# Replacements in a nanobody against a Bacillota UPF0223 protein

The target, a UPF0223 protein from Bacillota: MYDYPLDPSWSIDEITTVIALYNAVEKAYEGGIARHEFMNAYRAFTAIVDSQAMQKQLDRAFEKASSYSIYKVFKEAQKGVEWIQL

The starting nanobody (VHH): QVQLVESGGGSAQPGGSLRLSCAVSGSISGDSDVGWFRQAPGKQRELVARISRADGTENYADSVKGRFTISRDNGWNTVYLQSNSLKPEDSAVYYCNVFEPRADTGLMALYWGQGTQVTVSS

Backbone model:
């Protein structure tokens, strides 16, 4: 059972963008992702979800469903590594 | 427990049509939405159509507007995607999905079928 957390108010394009971020986080844990690829998805996500409170709510819900944390991948990207692998 | 089974995929020529079906088994709430995603090899998943069970509102991605139509039977046992004026870029695995509300968070959970392949020749 897959439980991507989605806000019911999002448009089709917003949902597609947010799912791209969830997939980028999955790549970081499962085989690695280039820093620029993750950061592009992350920036697009925060442009849609510009409330830090909402970003944290989604991170918690996604981690509960997947065991993967958006925040931890972002922290790895902030270290400046070119390849993110958790 | 909800299960989703897609059918109706296959090959088409450019300009052709296919009608995809999604058999929905189990209970879905009156507040849920049903939709279709697609994914071509090496590309990200794209939500292409969604229909609200609560009020019947339909939403489409710009890439398919005017060409694809989402619909359903009266009992919501089958949801359809009528795919007209097909182009090679429409080639993908198409997944039926349910967006189910979660009362504890106010968010929706997304459930997926197994997918059906659509191939539009170039």
């Amino acid at each position: 059972m897959y439980d991507y957390p989605l806000d019911p108010s999002w448009s089709i394009d917003e949902i597609t963008t947010v799912i791209a971020l969830y997939n980028a986080v999955e790549k970081a844990y499962e085989g690695g992702i280039a820093r620029h690829e993750f950061m592009n998805a992350y920036r697009a996500f925060t442009a849609i979800v510009d409330s830090q409170a909402m970003q944290k709510q989604l991170d918690r819900a996604f981690e509960k469903a997947s065991s993967y944390s958006i925040y931890k991948v972002f922290k790895e990207a902030q270290k400046g590594v070119e390849w993110i692998q958790l | 427990q909800v299960q989703l089974v897609e059918s109706g995929g296959g090959s088409a020529q450019p300009g052709g049509s296919l009608r995809l079906s999604c058999a929905v088994s189990g209970s879905i709430s009156g507040d849920s939405d049903v939709g279709w995603f697609r994914q071509a090899p090496g590309k990200q998943r794209e939500l292409v159509a969604r229909i609200s069970r609560a009020d019947g509102t339909e939403n489409y991605a710009d890439s398919v507007k005017g060409r694809f139509t989402i619909s359903r039977d009266n009992g919501w046992n089958t949801v359809y995607l009528q795919s007209n004026s097909l182009k090679p870029e429409d080639s993908a695995v198409y997944y039926c999905n349910v967006f189910e509300p979660r009362a504890d968070t106010g968010l929706m959970a997304l459930y997926w079928g197994q997918g059906t392949q659509v191939t539009v020749s170039s």

The site combined the target's N-terminal loop, M1 to W10, with helical surfaces around I12 to N23 and Q57 to A61. At the start, the binder's CDR3 lay along the loop, with L107, M108 and L110 gathered around target L6 and P8, and R102 forming a salt bridge to target D3. Framework residues F37 and L47 covered target I19, I12 and I15.

Structures were predicted and each change was judged by a computed interface score; nothing was measured. Each step was compared with the working design, the best sequence up to that point. All replacements were in the binder, and numbering is sequential along each chain rather than by an antibody scheme.

## Step 1: E100D

Shortening this CDR3 acid sharply decreased predicted affinity. E100 had made no consistent target contact, and the variant could not be placed reliably, so the contacts did not explain the loss. The starting sequence remained the working design.

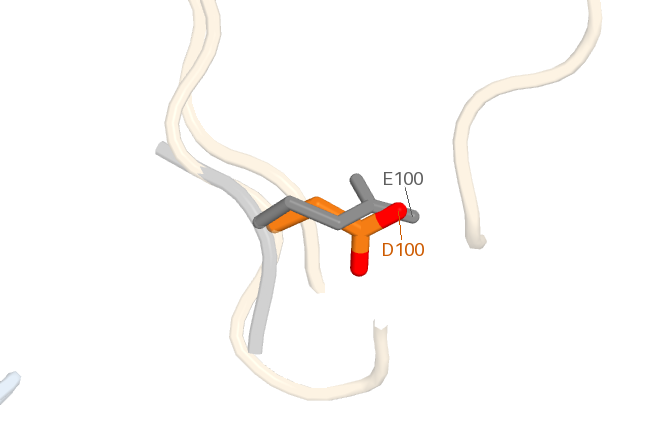
E100D laid onto the earlier design's pose, with the old side chain gray and the new one orange; target residues, blue in these close-ups, are too distant to be drawn. Dashes in these pictures mark polar contacts in a single prediction; the discussion ignores those that don't recur across predictions.

## Step 2: V34R

With V34R in CDR1, computed binding went up, and the replacement was kept. Neither side chain touched the target consistently. Elsewhere, framework R45 gained a hydrogen bond to target Y4 and binder M108 settled against target L6, suggesting an indirect effect.

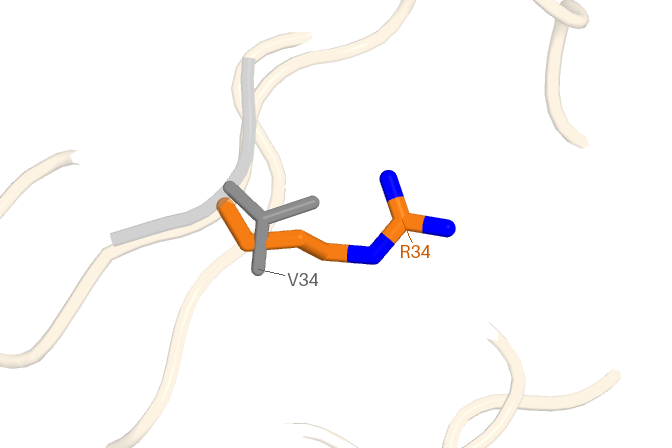
V34R, with no target residue near enough to be drawn.

## Step 3: G30S/R102K/M108F

This combination left predicted binding essentially unchanged and was not adopted. Position 30 in CDR1 stayed away from the target. In CDR3, F108 preserved methionine's backbone hydrogen bond to target L6 and its packing with L6 and P8. K102 lost the salt bridge to target D3, and binder L107 lost contact with target Q57. That bridge may have been dispensable, unless another replacement compensated.

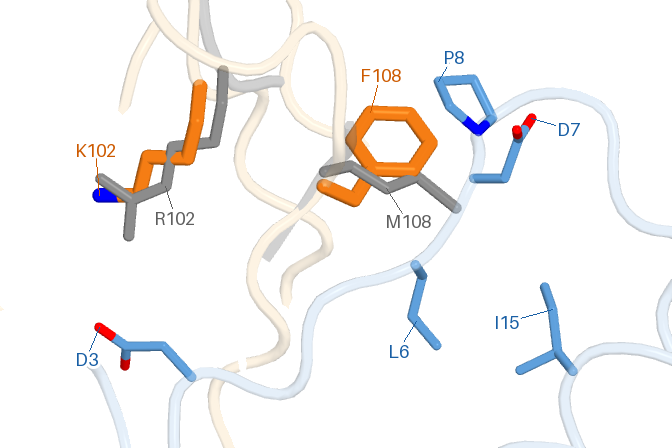
M108F and R102K with target D3, L6, D7, P8 and I15.

## Step 4: R50G

The predicted effect of R50G in CDR2 was strongly negative, and it was discarded. Arginine had only brushed target P8, W10, I12 and I15, yet the glycine variant had no dependable pose. Such light contacts did not readily account for so large a loss.

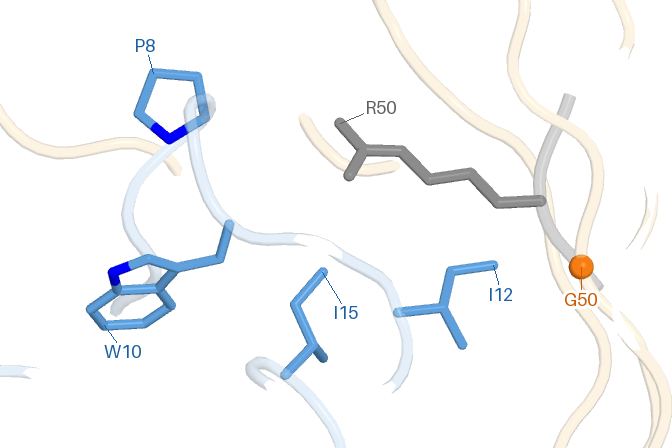
R50G with target P8, W10, I12 and I15.

## Step 5: R102W/L107I/Y111W

These CDR3 replacements were far inferior by the score and were dropped. They removed the charge that paired R102 with target D3, moved the branch point of the leucine lying against target L6, Q57 and L58, and enlarged the ring beside D3. No reliable complex emerged, and their effects could not be separated.

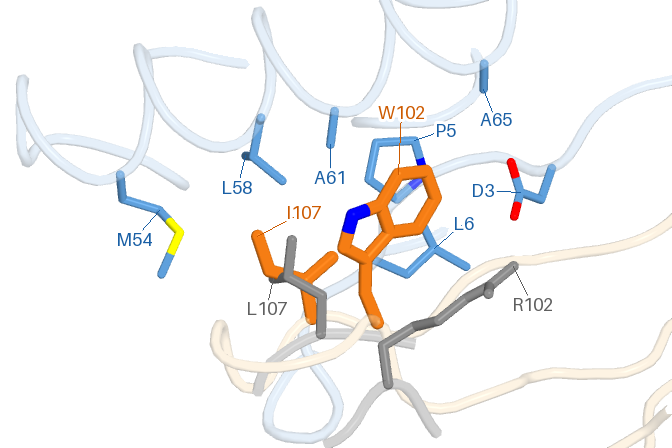
L107I and R102W with target D3, P5, L6, M54, L58, A61 and A65.

## Step 6: L110F

Predicted binding was much weaker with L110F, so leucine stayed. This CDR3 residue had formed a backbone hydrogen bond with target Y4 while its side chain nestled against Y4 and L6. The variant's placement was uncertain. Phenylalanine is also hydrophobic, so the likely difficulty was size or shape.

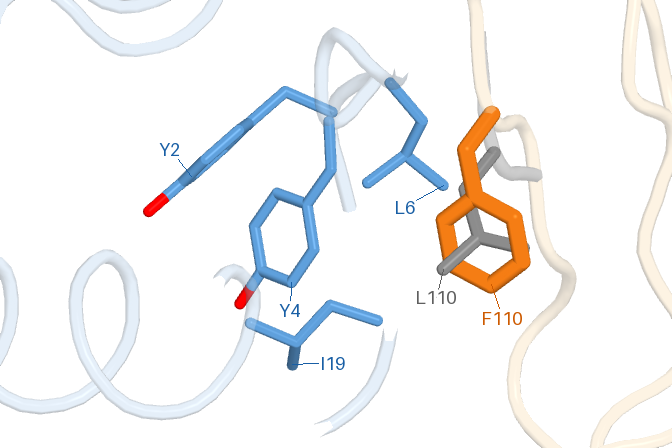
L110F with target Y2, Y4, L6 and I19.

## Step 7: R102N/L107K

Computed binding fell steeply for R102N/L107K, which was set aside. Asparagine could not reproduce the salt bridge to target D3, and lysine brought charge to a position that had touched target L6 and L58. Burying that charge was a plausible cost, but there was no trustworthy pose to confirm it.

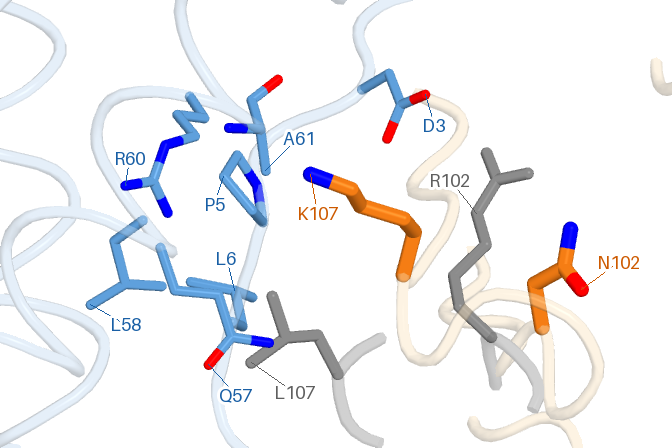
L107K and R102N laid onto the earlier design's pose, with target D3, P5, L6, Q57, L58, R60 and A61.

## Step 8: D104E/Y111R

Predicted affinity increased greatly with this CDR3 pair, and both replacements entered the working design. Position 104 made no lasting target contact in either form. Y111 had simply rested against target D3, whereas R111 formed a salt bridge with it. Framework Q39 also gained a hydrogen bond to target N23, while W112 lost contact with target M1. The new charge pair was the likeliest explanation, though this step did not isolate it.

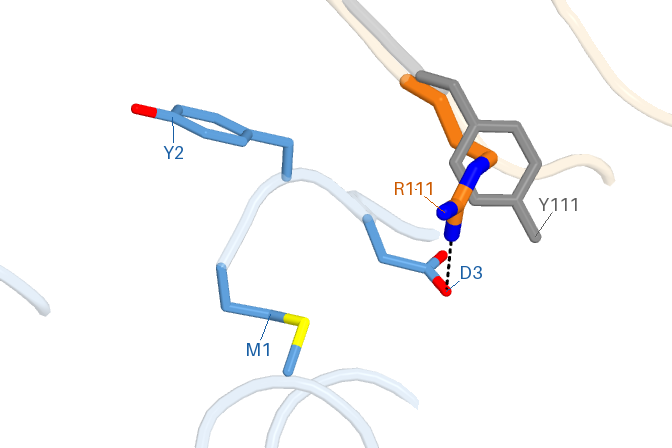
Y111R with target M1, Y2 and D3.

## Step 9: R102N/L110P

The pair R102N/L110P scored far below the working design and was rejected. N102 lost the bridge to target D3. P110 still touched target Y4 and L6, but the backbone hydrogen bond to Y4 disappeared, consistent with proline lacking an amide hydrogen. Framework Q39 and R45 also lost their contacts around target I19 and N23. Either replacement could have contributed.

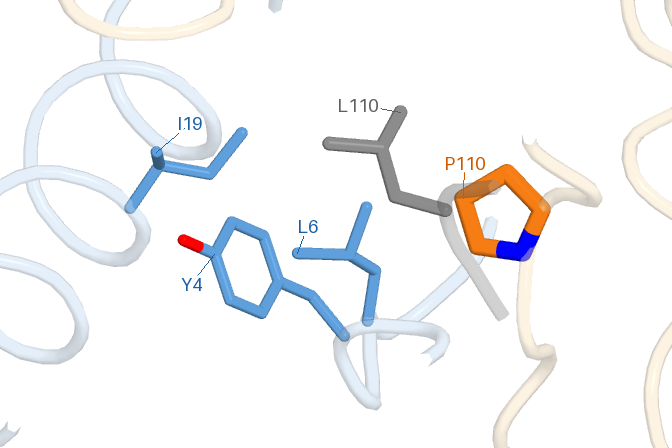
L110P with target Y4, L6 and I19.

## Step 10: R50D/L110D/R111F

Together these had a large negative predicted effect and were not kept. They reversed the charge at position 50, put an acid where leucine had met target Y4 and L6, and removed R111's pairing with target D3. Each was a plausible liability, and the complex could not be modelled with confidence.

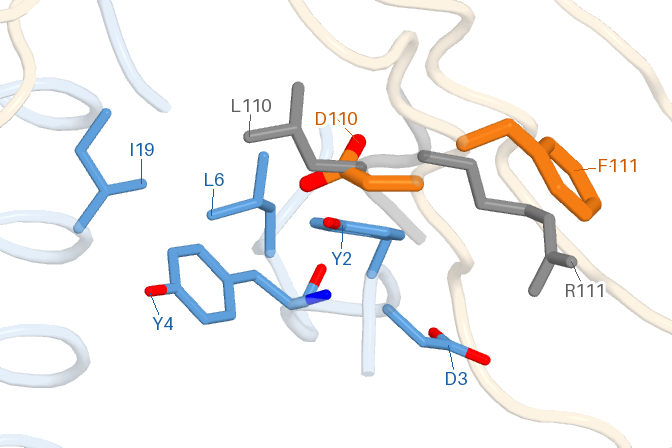
L110D and R111F laid onto the earlier design's pose, with target Y2, D3, Y4, L6 and I19.

## Step 11: R111H

R111H alone made predicted binding much weaker, and arginine was retained. Histidine, shorter and mostly neutral, only grazed target D3. Binder F37 gained contact with target I19 and R50 a hydrogen bond to the backbone of target W10, while Q39 and R45 lost contacts on that helix. The result supported the salt bridge as the main source of the gain in step 8.

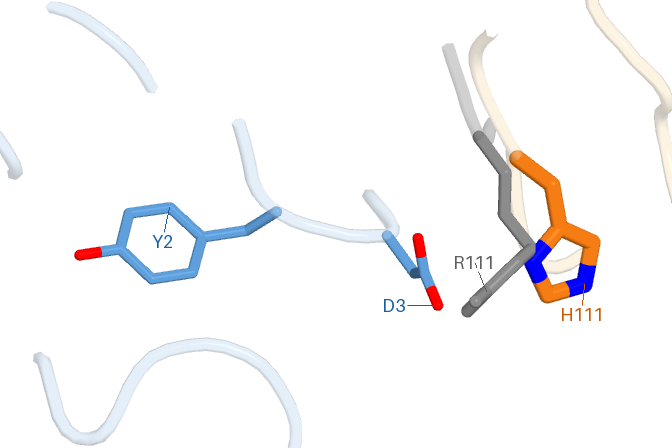
R111H with target Y2 and D3.

## Step 12: R50P

Proline at position 50 was far inferior by the score and was dropped. It sat against target I12, which arginine had only skimmed along with W10 and I15. Binder R45 and L110 gained packing with target Y4 and I19, respectively, while W112 lost target Y2. Since glycine had also fared badly, arginine may have supported the local structure in a way the contacts did not reveal.

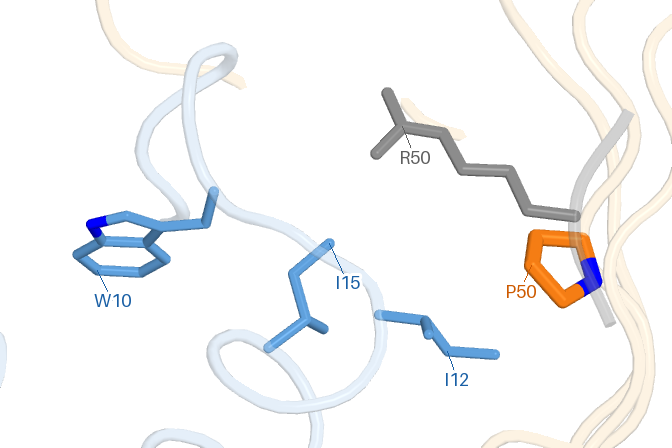
R50P with target W10, I12 and I15.

## Step 13: N59D/L107T

Predicted affinity decreased substantially with N59D/L107T, leaving the working design as it was. In CDR2, D59 made closer contact with target I12. The smaller, polar T107 kept target L6 but no longer reached Q57 or L58. Framework W112 regained target M1, and Q39 lost its bond to target N23. Reduced coverage at 107 was a plausible cause, although the new acid could also have mattered.

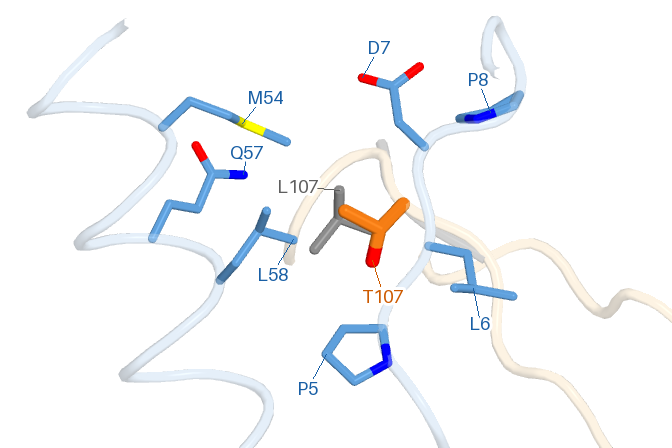
L107T with target P5, L6, D7, P8, M54, Q57 and L58.

## Step 14: R50K/G106A/L107P

Computed binding went far down for this set, and it was discarded. Lysine preserved the charge at 50, but alanine and proline would both restrict CDR3 where G106 had lightly touched target P8 and L107 had met target L6, Q57 and L58. Without a credible pose, no single cause could be assigned.

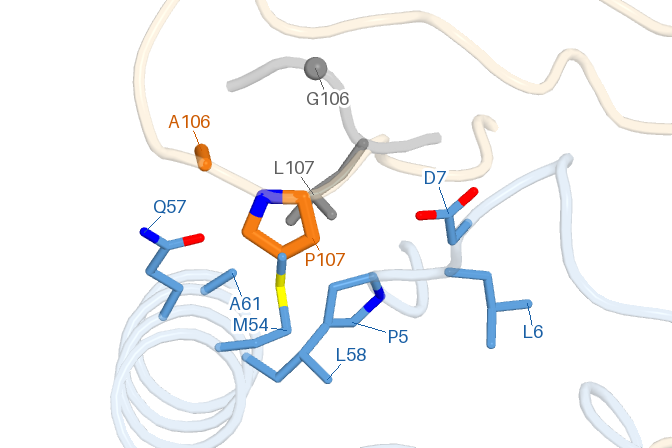
L107P and G106A with target P5, L6, D7, M54, Q57, L58 and A61.

## Step 15: M108F

On its own, M108F had a negative predicted effect and was not adopted. Phenylalanine kept the backbone hydrogen bond to target L6 and the contact with P8, but lost packing against L6. In step 3 it had kept that packing within a neutral combination, so its fit appeared to depend on the surrounding sequence.

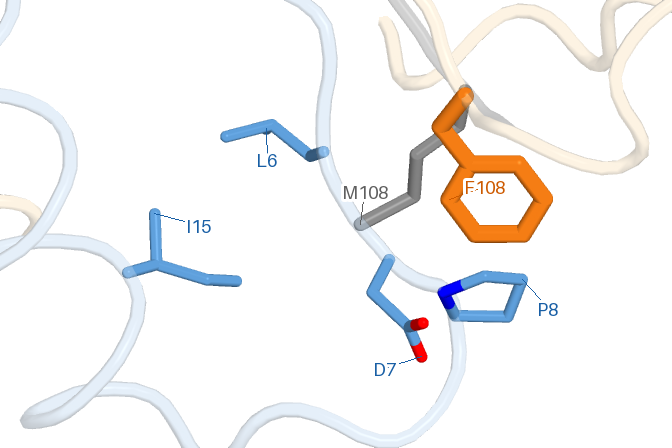
M108F with target L6, D7, P8 and I15.

## Step 16: N59R/M108I/A109I

Predicted binding was stronger with this trio, which became part of the working design. R59, like asparagine, only skimmed target I12. I108 preserved methionine's contacts with target L6 and P8, while I109 extended alanine's contact with target D3 to include P5. The framework contacts shifted: F37 met target I19, and R45 and Y95 met target M1, as Q39 and R45 left the helix bearing I19 and N23. Fuller coverage of the target loop may have helped, but no replacement was isolated.

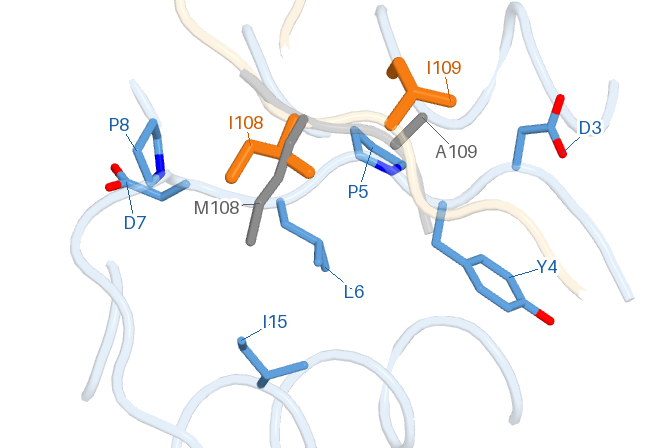
M108I and A109I with target D3, Y4, P5, L6, D7, P8 and I15.

## Step 17: R59G/L107I/I108V

A large decrease in predicted affinity followed these replacements, and none was kept. G59 remained marginal at target I12, V108 retained the contacts with target L6 and P8, and binder R50 gained a hydrogen bond to the P8 backbone. The clearest change was at 107, where isoleucine traded firm packing against target Q57 and L58 for scattered, glancing contacts. Leucine's shape probably mattered, though the other replacements could have contributed.

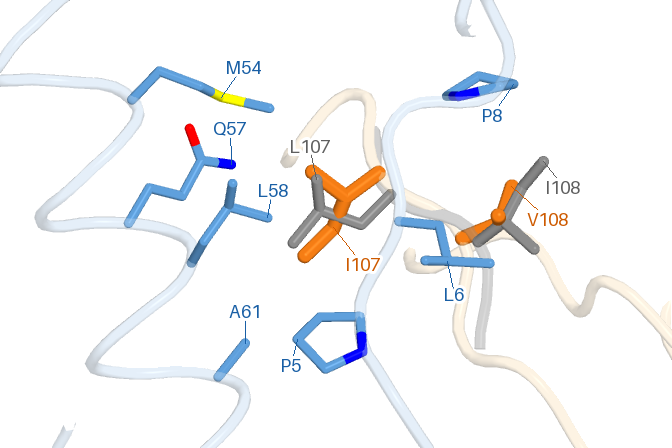
L107I and I108V with target P5, L6, P8, M54, Q57, L58 and A61.

## Step 18: F99I/I109M/L110F

This CDR3 combination was much inferior by the score and was set aside. It altered the side chains touching target L6 (F99), D3 and P5 (I109), and Y4 and L6 (L110), and gave no reliable pose. L110F had been strongly unfavorable alone, so little could be concluded about the other two.

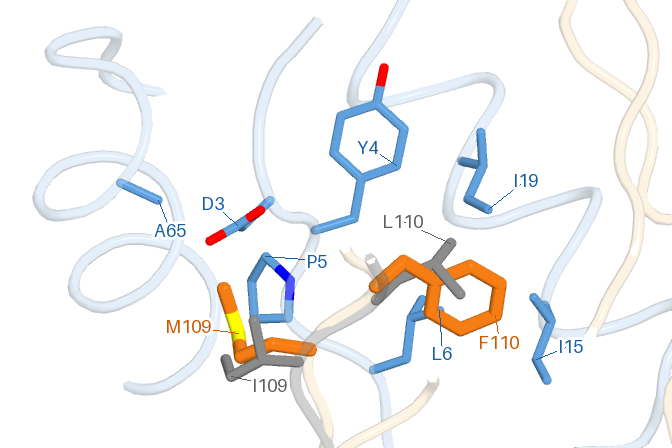
L110F and I109M with target D3, Y4, P5, L6, I15, I19 and A65.

## Step 19: L107D

With L107D, computed binding dropped sharply, and leucine was retained. It had lain against target Q57 and L58, whereas the aspartate variant had no well-defined placement. A short, charged side chain probably could not replace that nonpolar packing.

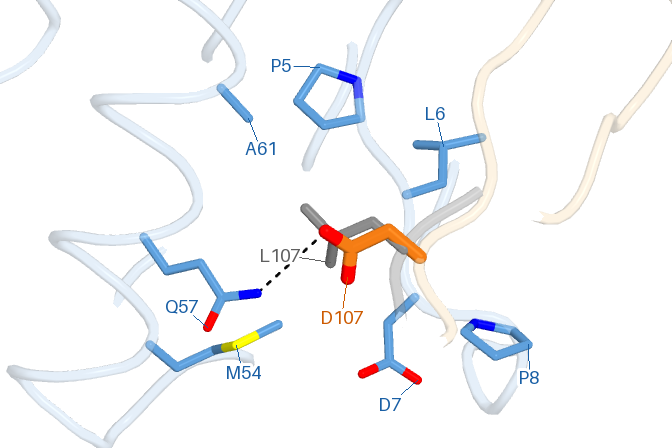
L107D with target P5, L6, D7, P8, M54, Q57 and A61.

## The final design and what the target wants

The best design came from step 16. It carried V34R/N59R/D104E/M108I/A109I/Y111R, had a confidently modelled interface, and was far superior to the start by the score.

Final sequence: QVQLVESGGGSAQPGGSLRLSCAVSGSISGDSDRGWFRQAPGKQRELVARISRADGTERYADSVKGRFTISRDNGWNTVYLQSNSLKPEDSAVYYCNVFEPRAETGLIILRWGQGTQVTVSS

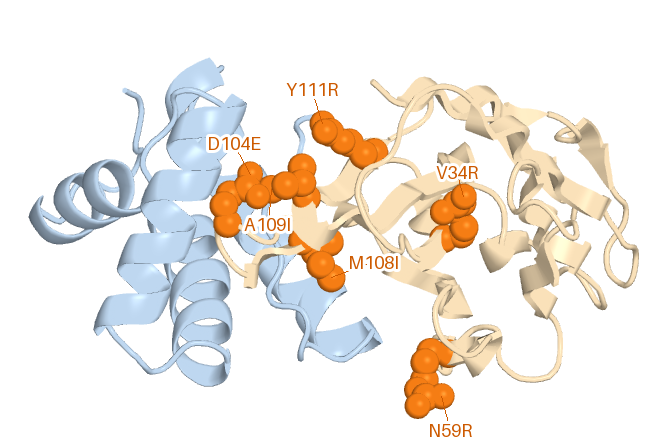
The whole final complex, with the target pale blue, the binder pale orange and side chains that differ from the start shown as orange spheres.

The predictions favored a CDR3 running along the target's N-terminal loop, with backbone hydrogen bonds from binder 108 to target L6 and from 110 to target Y4. The preferred side chains were leucine at 107 against target Q57 and L58, leucine at 110 against target Y4 and L6, and arginine at 111 paired with target D3. Isoleucines at 108 and 109 suited target L6, P8 and P5, although they were only tested as part of a group.

Around this core, binder F99 met target L6 and T105 hydrogen-bonded to target Q57. Framework F37 and L47 supplied nonpolar cover for target I19, I12 and I15, while R45, Y95 and W112 held target M1, Y2 and Y4.

The predictions argued against phenylalanine at 110, aspartate at 107 and histidine at 111, and less strongly against phenylalanine at 108. Every other variant that replaced L107 or L110 also fared badly, though always in combination. They also favored keeping R50 and E100 and introducing R34, even though these binder residues made little or no direct contact with the target.